The target was an MmcQ/YjbR family DNA-binding protein from Actinomycetes.

Target sequence: MITVDQVRPIALALPRAYETVVRDRITFRAGRLVFLAFSRDETVMGVGFPKEEREAMVAAEPEKFALPRKSDMRYNWIHVRLDAVDLDEVRELVIDGWKMCVPKSVAAQIN

Starting minibinder: NPVYDEFEKVYDFLRRILKAVESQLARLGAPQSKVKIVEGMRKQFEVVEAAYKKILASGVENNELVKILTEKLKKIKEKVVYFIFHILY

All structures and binding outcomes described here were predicted by computation, and none was measured.

## Step 1: K9R+A20R+V21A+Q24R

Four mutations went into the binder's first helix. Lys9 and Val21 had only grazed target Glu52 and Ala60, respectively. Ala20 had rested against target Glu61, and Gln24 had hydrogen-bonded to target Glu63 and the backbone of Ala60.

Computed binding went down sharply, and the starting design remained the incumbent. The variant could not be placed reliably on the target. Arginine may have been too bulky at position 20 or 24, but no mutation was tested alone.

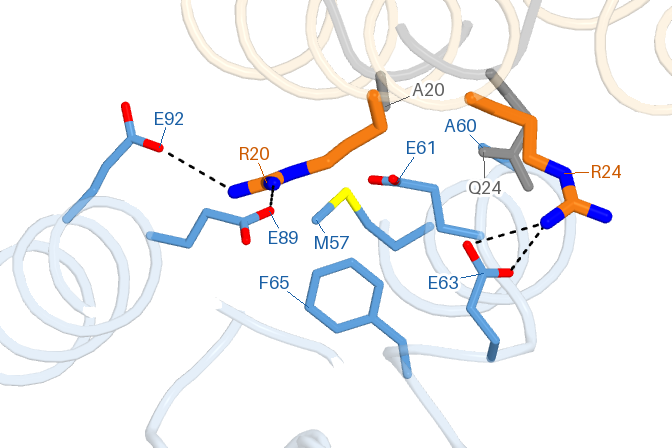
A20R and Q24R near target Ala60, Glu61 and Glu63, with old side chains in gray, new ones in orange and target residues in blue. Throughout, dashed lines are the polar contacts of just the one model drawn; the text goes by what most predictions agree on, which may be fewer bonds.

## Step 2: F85L

Phe85, in the binder's third helix, had lain against target Ala56 and Ala59. With leucine there, computed binding was about the same, and the incumbent was kept. Leu85 only brushed Ala59, which suggested that the full ring contact was dispensable in this design.

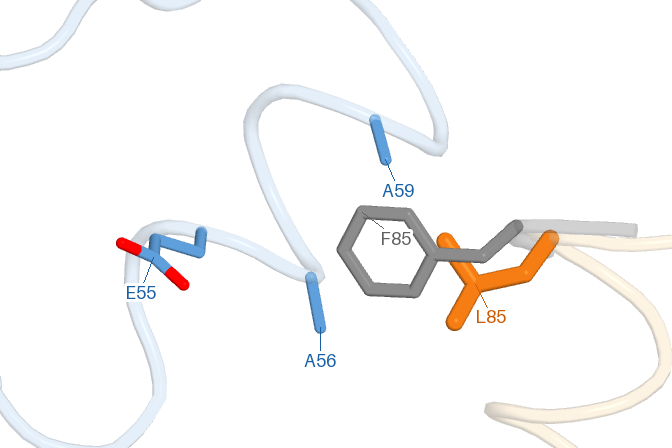
F85L beside target Glu55, Ala56 and Ala59.

## Step 3: A20Q

Glutamine replaced binder Ala20, whose methyl group had sat against target Glu61. The result was a far poorer predicted binder and was dropped. No dependable bound arrangement emerged. The first helix probably approached the target too closely here to accommodate a long side chain, which would also fit the arginine in step 1.

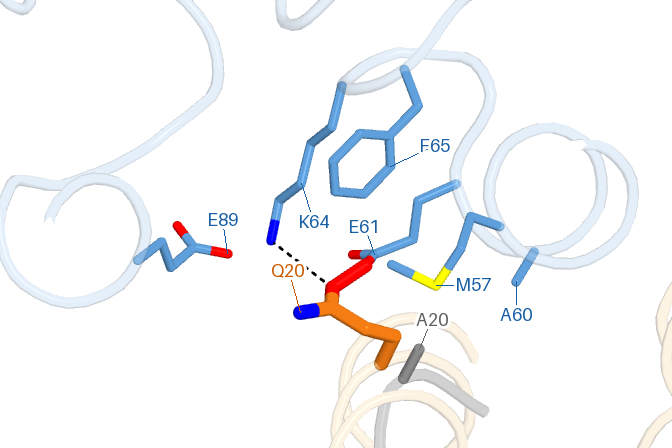
A20Q among target Met57, Ala60, Glu61 and Phe65.

## Step 4: R15G

This mutation removed the side chain of binder Arg15, which had formed a salt bridge with target Glu92. Computed binding was essentially unchanged, and arginine stayed. Gly15 had no lasting contact with the target, so the bridge seemed to contribute little, as is common for ion pairs open to water.

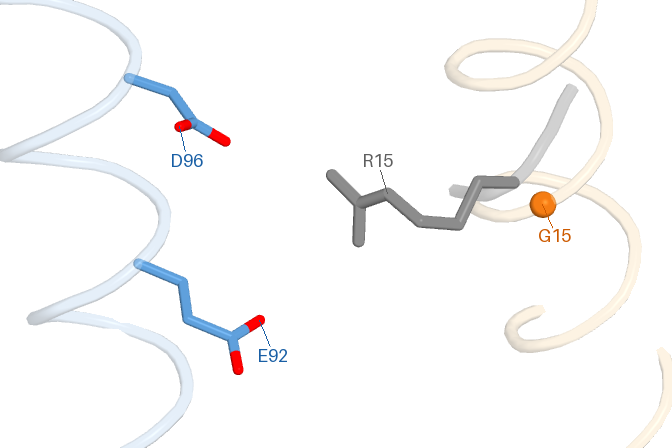
R15G opposite target Glu92 and Asp96.

## Step 5: E49L

Leucine replaced Glu49, a residue in the binder's second helix with no persistent target contact. Computed binding went up, and the variant became the incumbent.

Leu49 did not engage the target either, but binder Ala20 now touched target Met57, and binder Arg27 lay against its salt-bridge partner, target Glu63. Leucine may have steadied the helical bundle or shifted how the first helix sat, though the contacts did not establish a mechanism.

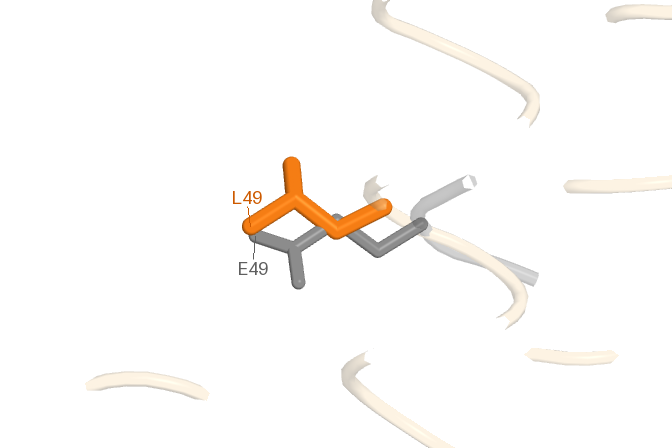
E49L, with no target residue near enough to be drawn.

## Step 6: F85I

Isoleucine took the place of binder Phe85, which still covered target Ala56 and Ala59. This made a poorer predicted binder, and phenylalanine was retained. Ile85 held no stable contact with the target. A side chain branched next to the backbone may have reached the alanines less easily than leucine had, although leucine was tried before E49L.

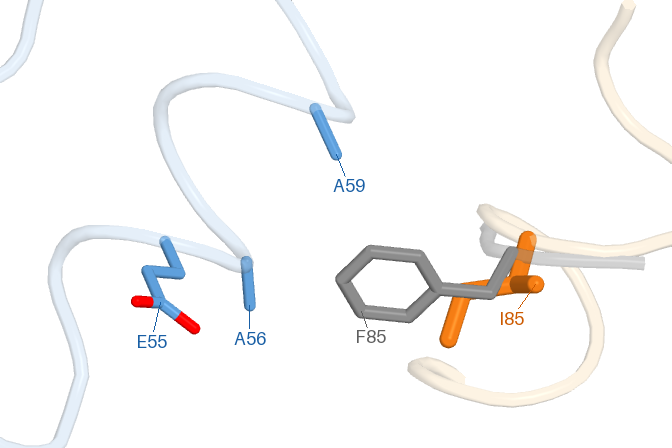
F85I facing target Glu55, Ala56 and Ala59.

## Step 7: R16W

Binder Arg16, in the first helix, had formed salt bridges with target Glu53 and Asp96. When it became tryptophan, computed binding went down, and the incumbent stood.

Trp16 nestled against target Phe49, Met57, Glu92 and Leu93 and hydrogen-bonded to Asp96. That broad contact apparently could not make up for losing a positive charge between acidic residues.

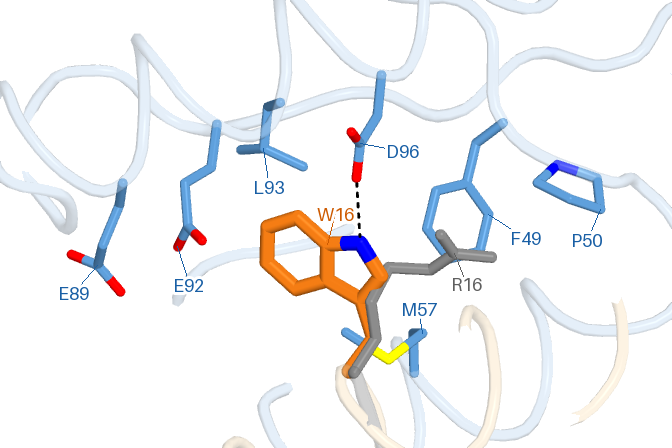
R16W among target Phe49, Met57, Glu92, Leu93 and Asp96.

## Step 8: I17V+Q24S+R27Q+F85H

Four binder interface residues changed together. Ile17 had rested on target Ala56 and Met57, and Phe85 on Ala56 and Ala59. Gln24 had touched target Glu61 and hydrogen-bonded to Glu63, with which Arg27 had formed a salt bridge.

The combination was a far poorer predicted binder and was set aside. Val17 kept the same partners, Ser24 hydrogen-bonded to the target's Ala60 backbone, and His85 did so to target Glu55. Binder Tyr89 also reached target Pro62, but Gln27 scarcely met Glu63. A weakened hold on Glu63 was a plausible cause, inseparable here from the other changes.

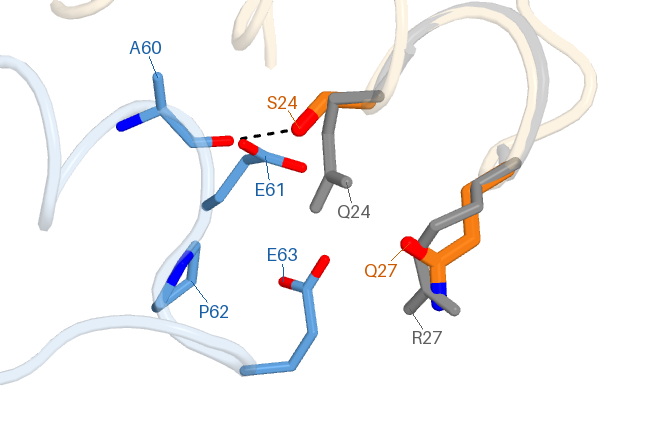
Q24S and R27Q along target Ala60, Glu61, Pro62 and Glu63.

## Step 9: I84G

Glycine replaced Ile84, which had reached from the binder's third helix to target Ala59 and Ala60. Computed binding went down, so isoleucine stayed.

Gly84 made only glancing contact with Ala59. Binder Val81 and Phe85 picked up target Ala56 and Glu55, respectively, while binder Ala20 lost target Met57. The cost probably came from removing nonpolar cover over the alanines, perhaps compounded by glycine loosening the helix.

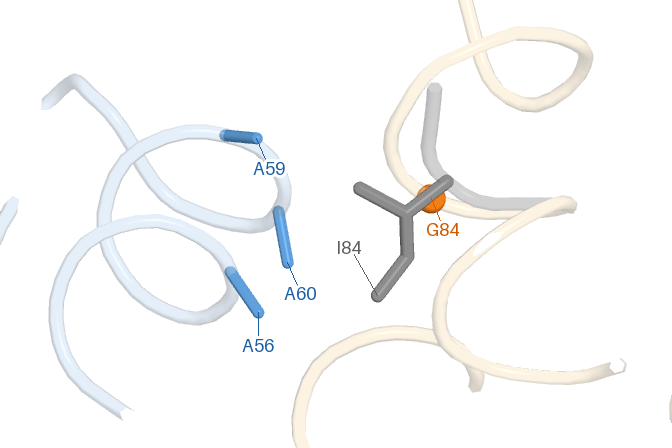
I84G over target Ala56, Ala59 and Ala60.

## Step 10: I17V+A20Q+E71K+F85Y

Before these mutations, binder Ile17 had contacted target Ala56 and Met57, Ala20 had met Met57 and Glu61, and Phe85 had covered Ala56 and Ala59. Binder Glu71 had no regular partner on the target.

Computed binding went down steeply, and none of the four was kept. The prediction gave no trustworthy complex. A20Q was the likeliest cause, since it had produced the same result alone in step 3.

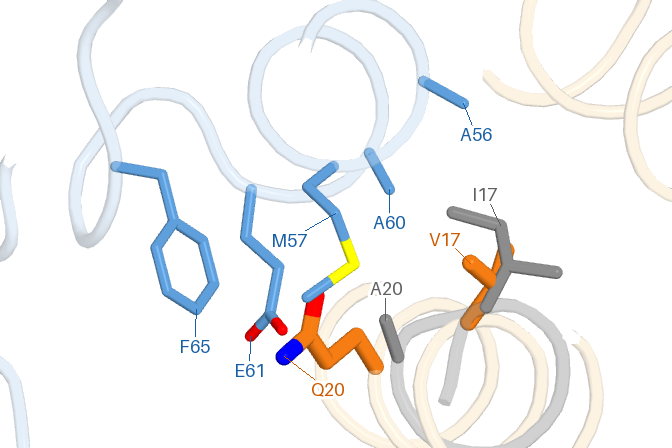
A20Q and I17V near target Ala56, Met57, Ala60 and Glu61.

## Step 11: Q24Y

Tyrosine replaced binder Gln24, which had leaned on target Glu61 and hydrogen-bonded to Glu63. A far poorer predicted binder resulted, leaving the incumbent in place. Its position on the target was too uncertain to assign contacts. A rigid ring may have crowded the target loop where the slimmer amide had fitted.

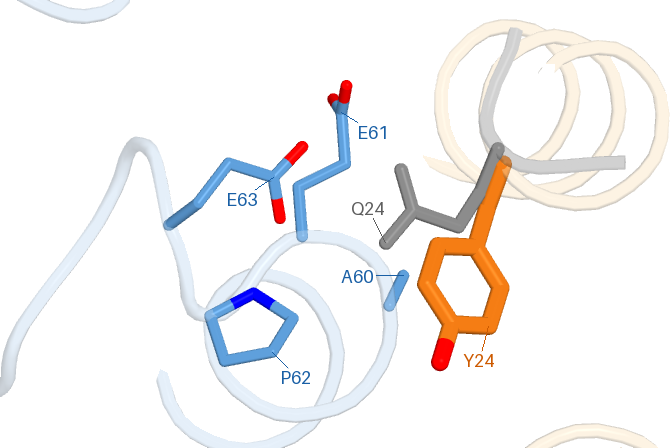
Q24Y beside target Ala60, Glu61, Pro62 and Glu63.

## Step 12: F85S

This step exchanged the ring of binder Phe85, in contact with target Ala56 and Ala59, for a small polar serine. Computed binding went down, and the mutation was discarded.

Ser85 made no sustained target contact, though binder Ser23 gained a hydrogen bond to target Lys64. As with isoleucine, the likely problem was losing touch with the alanine patch, which leucine had still just reached.

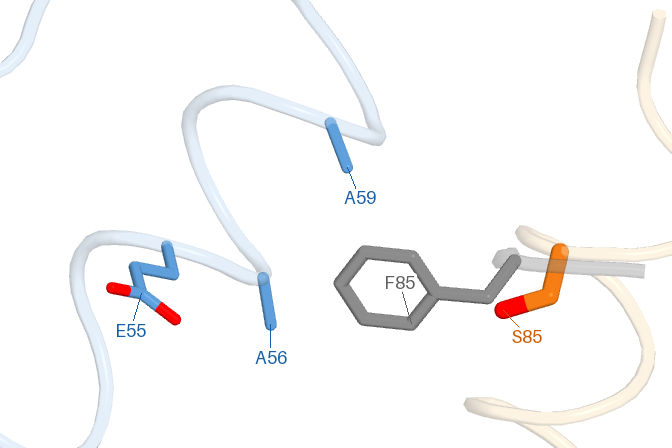
F85S opposite target Glu55, Ala56 and Ala59.

## Step 13: R16I

Isoleucine replaced binder Arg16, the salt-bridge partner of target Glu53 and Asp96. The variant was a much poorer predicted binder and was not adopted.

Ile16 touched only target Met57. Binder Phe13 gained contact with target Phe49 and Met57, and binder Lys77 paired with Glu53, but the contacts gained in step 5 disappeared. Isoleucine offered Asp96 neither a charge nor the hydrogen bond that tryptophan had supplied, which may explain the larger loss.

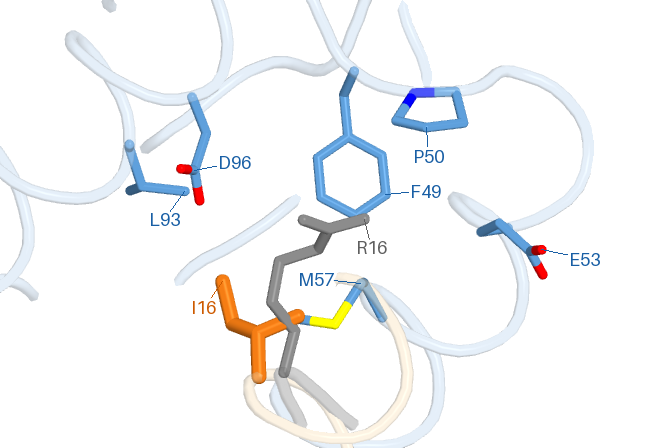
R16I among target Phe49, Glu53, Met57 and Asp96.

## Step 14: F13I+R16E+I17V+Y89F

Of the binder residues mutated here, Phe13 had lain against target Glu53, Arg16 had bridged Glu53 and Asp96, and Ile17 had covered Ala56 and Met57. Binder Tyr89 had hydrogen-bonded to the target's Ala60 backbone.

Computed binding went down heavily, and the incumbent was unchanged. No credible binding mode remained. Glutamate at position 16 would be expected to repel the target's acids, and Phe89 lacked tyrosine's hydroxyl, but the separate costs were unknown.

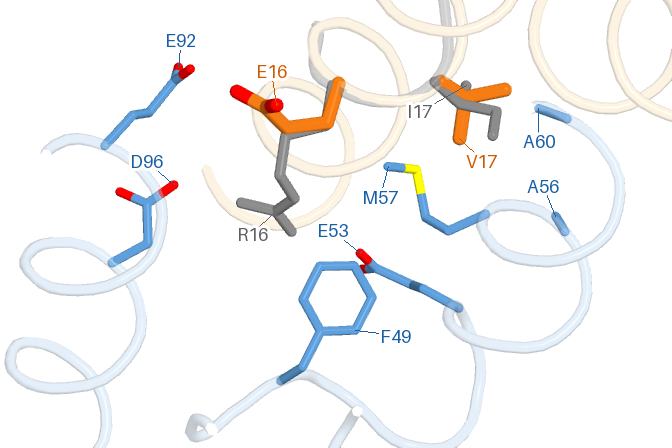
R16E and I17V, with the variant overlaid on the earlier design's pose, near target Glu53, Ala56, Met57 and Asp96.

## Step 15: S23R

Arginine replaced Ser23, a residue of the binder's first helix that had only skimmed target Glu61 and Lys64. The variant was a better predicted binder and became the incumbent, carrying E49L+S23R.

Arg23 formed salt bridges with target Glu61 and Glu89. Its length apparently brought a positive charge within reach of both acids, outweighing any repulsion from the nearby target Lys64.

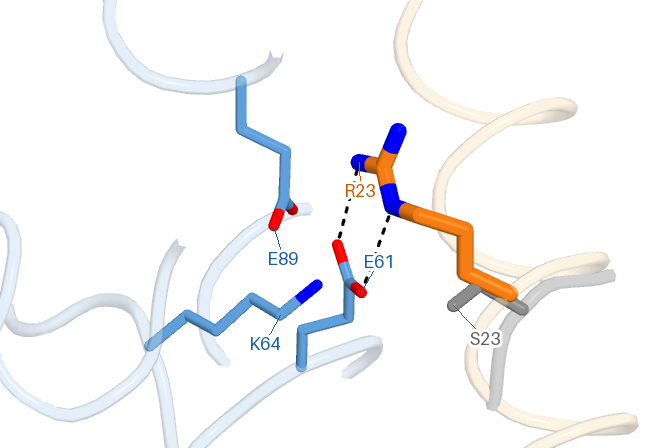
S23R with target Glu61, Lys64 and Glu89.

## Step 16: R16W with Arg23 present

Tryptophan was tried again at binder position 16, where arginine now touched target Phe49 as well as bridging Glu53 and Asp96. Computed binding went down by a wide margin, and Arg16 stayed.

Trp16 made the same contacts as in step 7. The added charge at position 23 did not seem to substitute for Arg16, presumably because each arginine served different target acids.

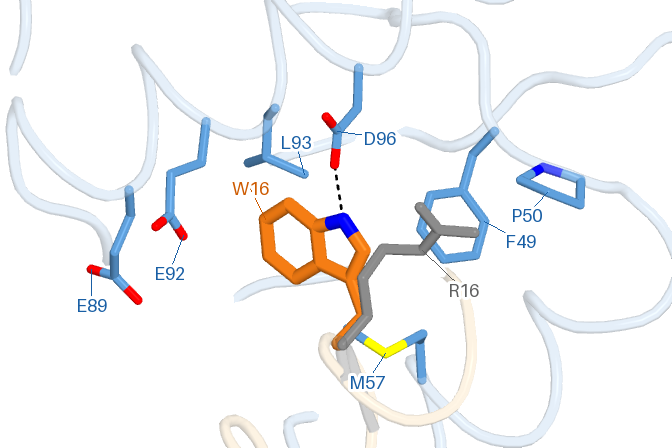
R16W near target Phe49, Met57, Glu92, Leu93 and Asp96.

## Step 17: I87A

Alanine replaced Ile87, which sat in the binder's third helix without a consistent target contact. Computed binding held about level, and the incumbent was retained. Ala87 also stayed clear of the target, while neighbouring binder Leu88 gained contact with target Ala60 to no evident benefit. Position 87 appeared to lie outside the working interface.

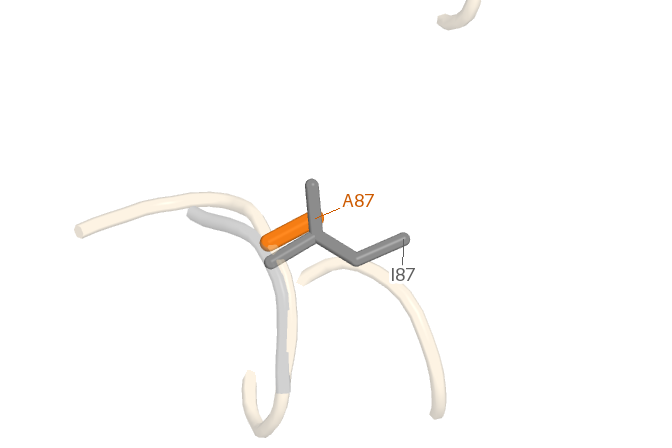
I87A, with no target residue within drawing distance.

## Step 18: K43A+F45W+E61P+F85Y

Binder Lys43 and Phe45, in the second helix, and the binder's own Glu61, in a loop, had made no lasting target contact. Phe85 had rested on target Ala56 and Ala59.

Computed binding went up, and all four mutations entered the incumbent. Tyr85 lay against Ala59 alone, and the other three remained off the interface, so the contacts did not explain the gain. Proline might have stiffened the loop, or alanine and tryptophan steadied the bundle, but no single mutation could be credited.

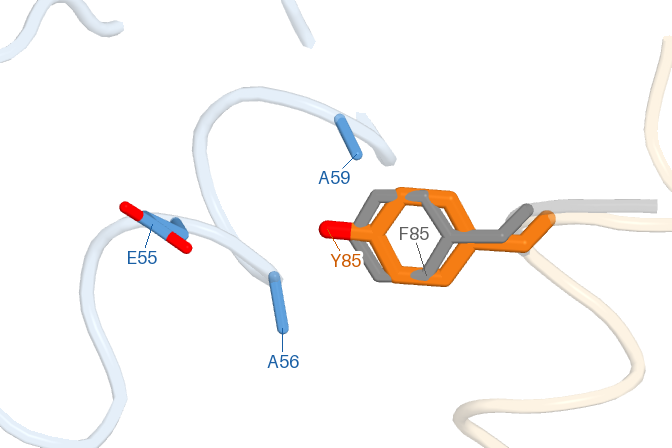
F85Y next to target Glu55, Ala56 and Ala59.

## The final design and what the target favored

The best design overall came from step 18 and carried K43A+F45W+E61P+F85Y on top of E49L+S23R. It was a far better predicted binder than the starting design, with a confidently modelled interface.

Final sequence: NPVYDEFEKVYDFLRRILKAVERQLARLGAPQSKVKIVEGMRAQWEVVLAAYKKILASGVPNNELVKILTEKLKKIKEKVVYFIYHILY

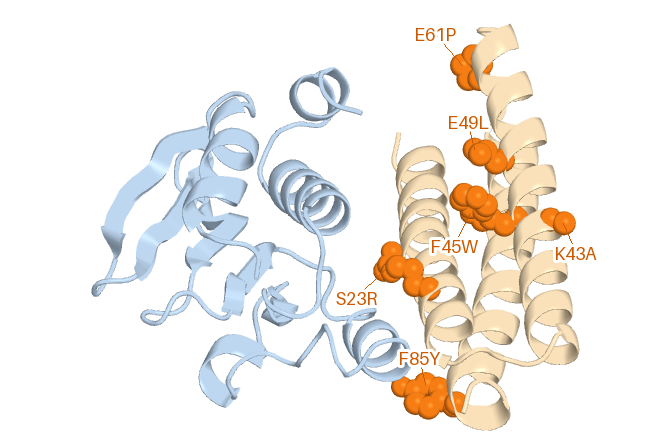
The whole final complex, with the target in pale blue, the binder in pale orange and side chains that differ from the start as orange spheres.

The predictions favored a first helix that set long, positive side chains against the target's acids: Arg16 for Glu53 and Asp96, and Arg23 for Glu61 and Glu89. Binder Arg27 paired with target Glu63 but was never tested alone, while Arg15 could be removed at little cost. Alongside these charges, the models preferred a small alanine at position 20, close to target Met57 and Glu61, and a hydrogen-bonding glutamine at 24, facing Glu63 and the Ala60 backbone.

Over target Ala56, Met57, Ala59 and Ala60, the predictions favored nonpolar cover, supplied by binder Ile84, by Phe13 and Ile17 (neither mutated alone), and by position 85. That position accepted phenylalanine or leucine, and tyrosine as part of the last combination. Mutations away from the interface could also raise computed binding, as E49L did.

The predictions argued against hydrophobic or acidic replacements at 16, larger residues at 20 or 24, glycine at 84, and isoleucine or serine at 85.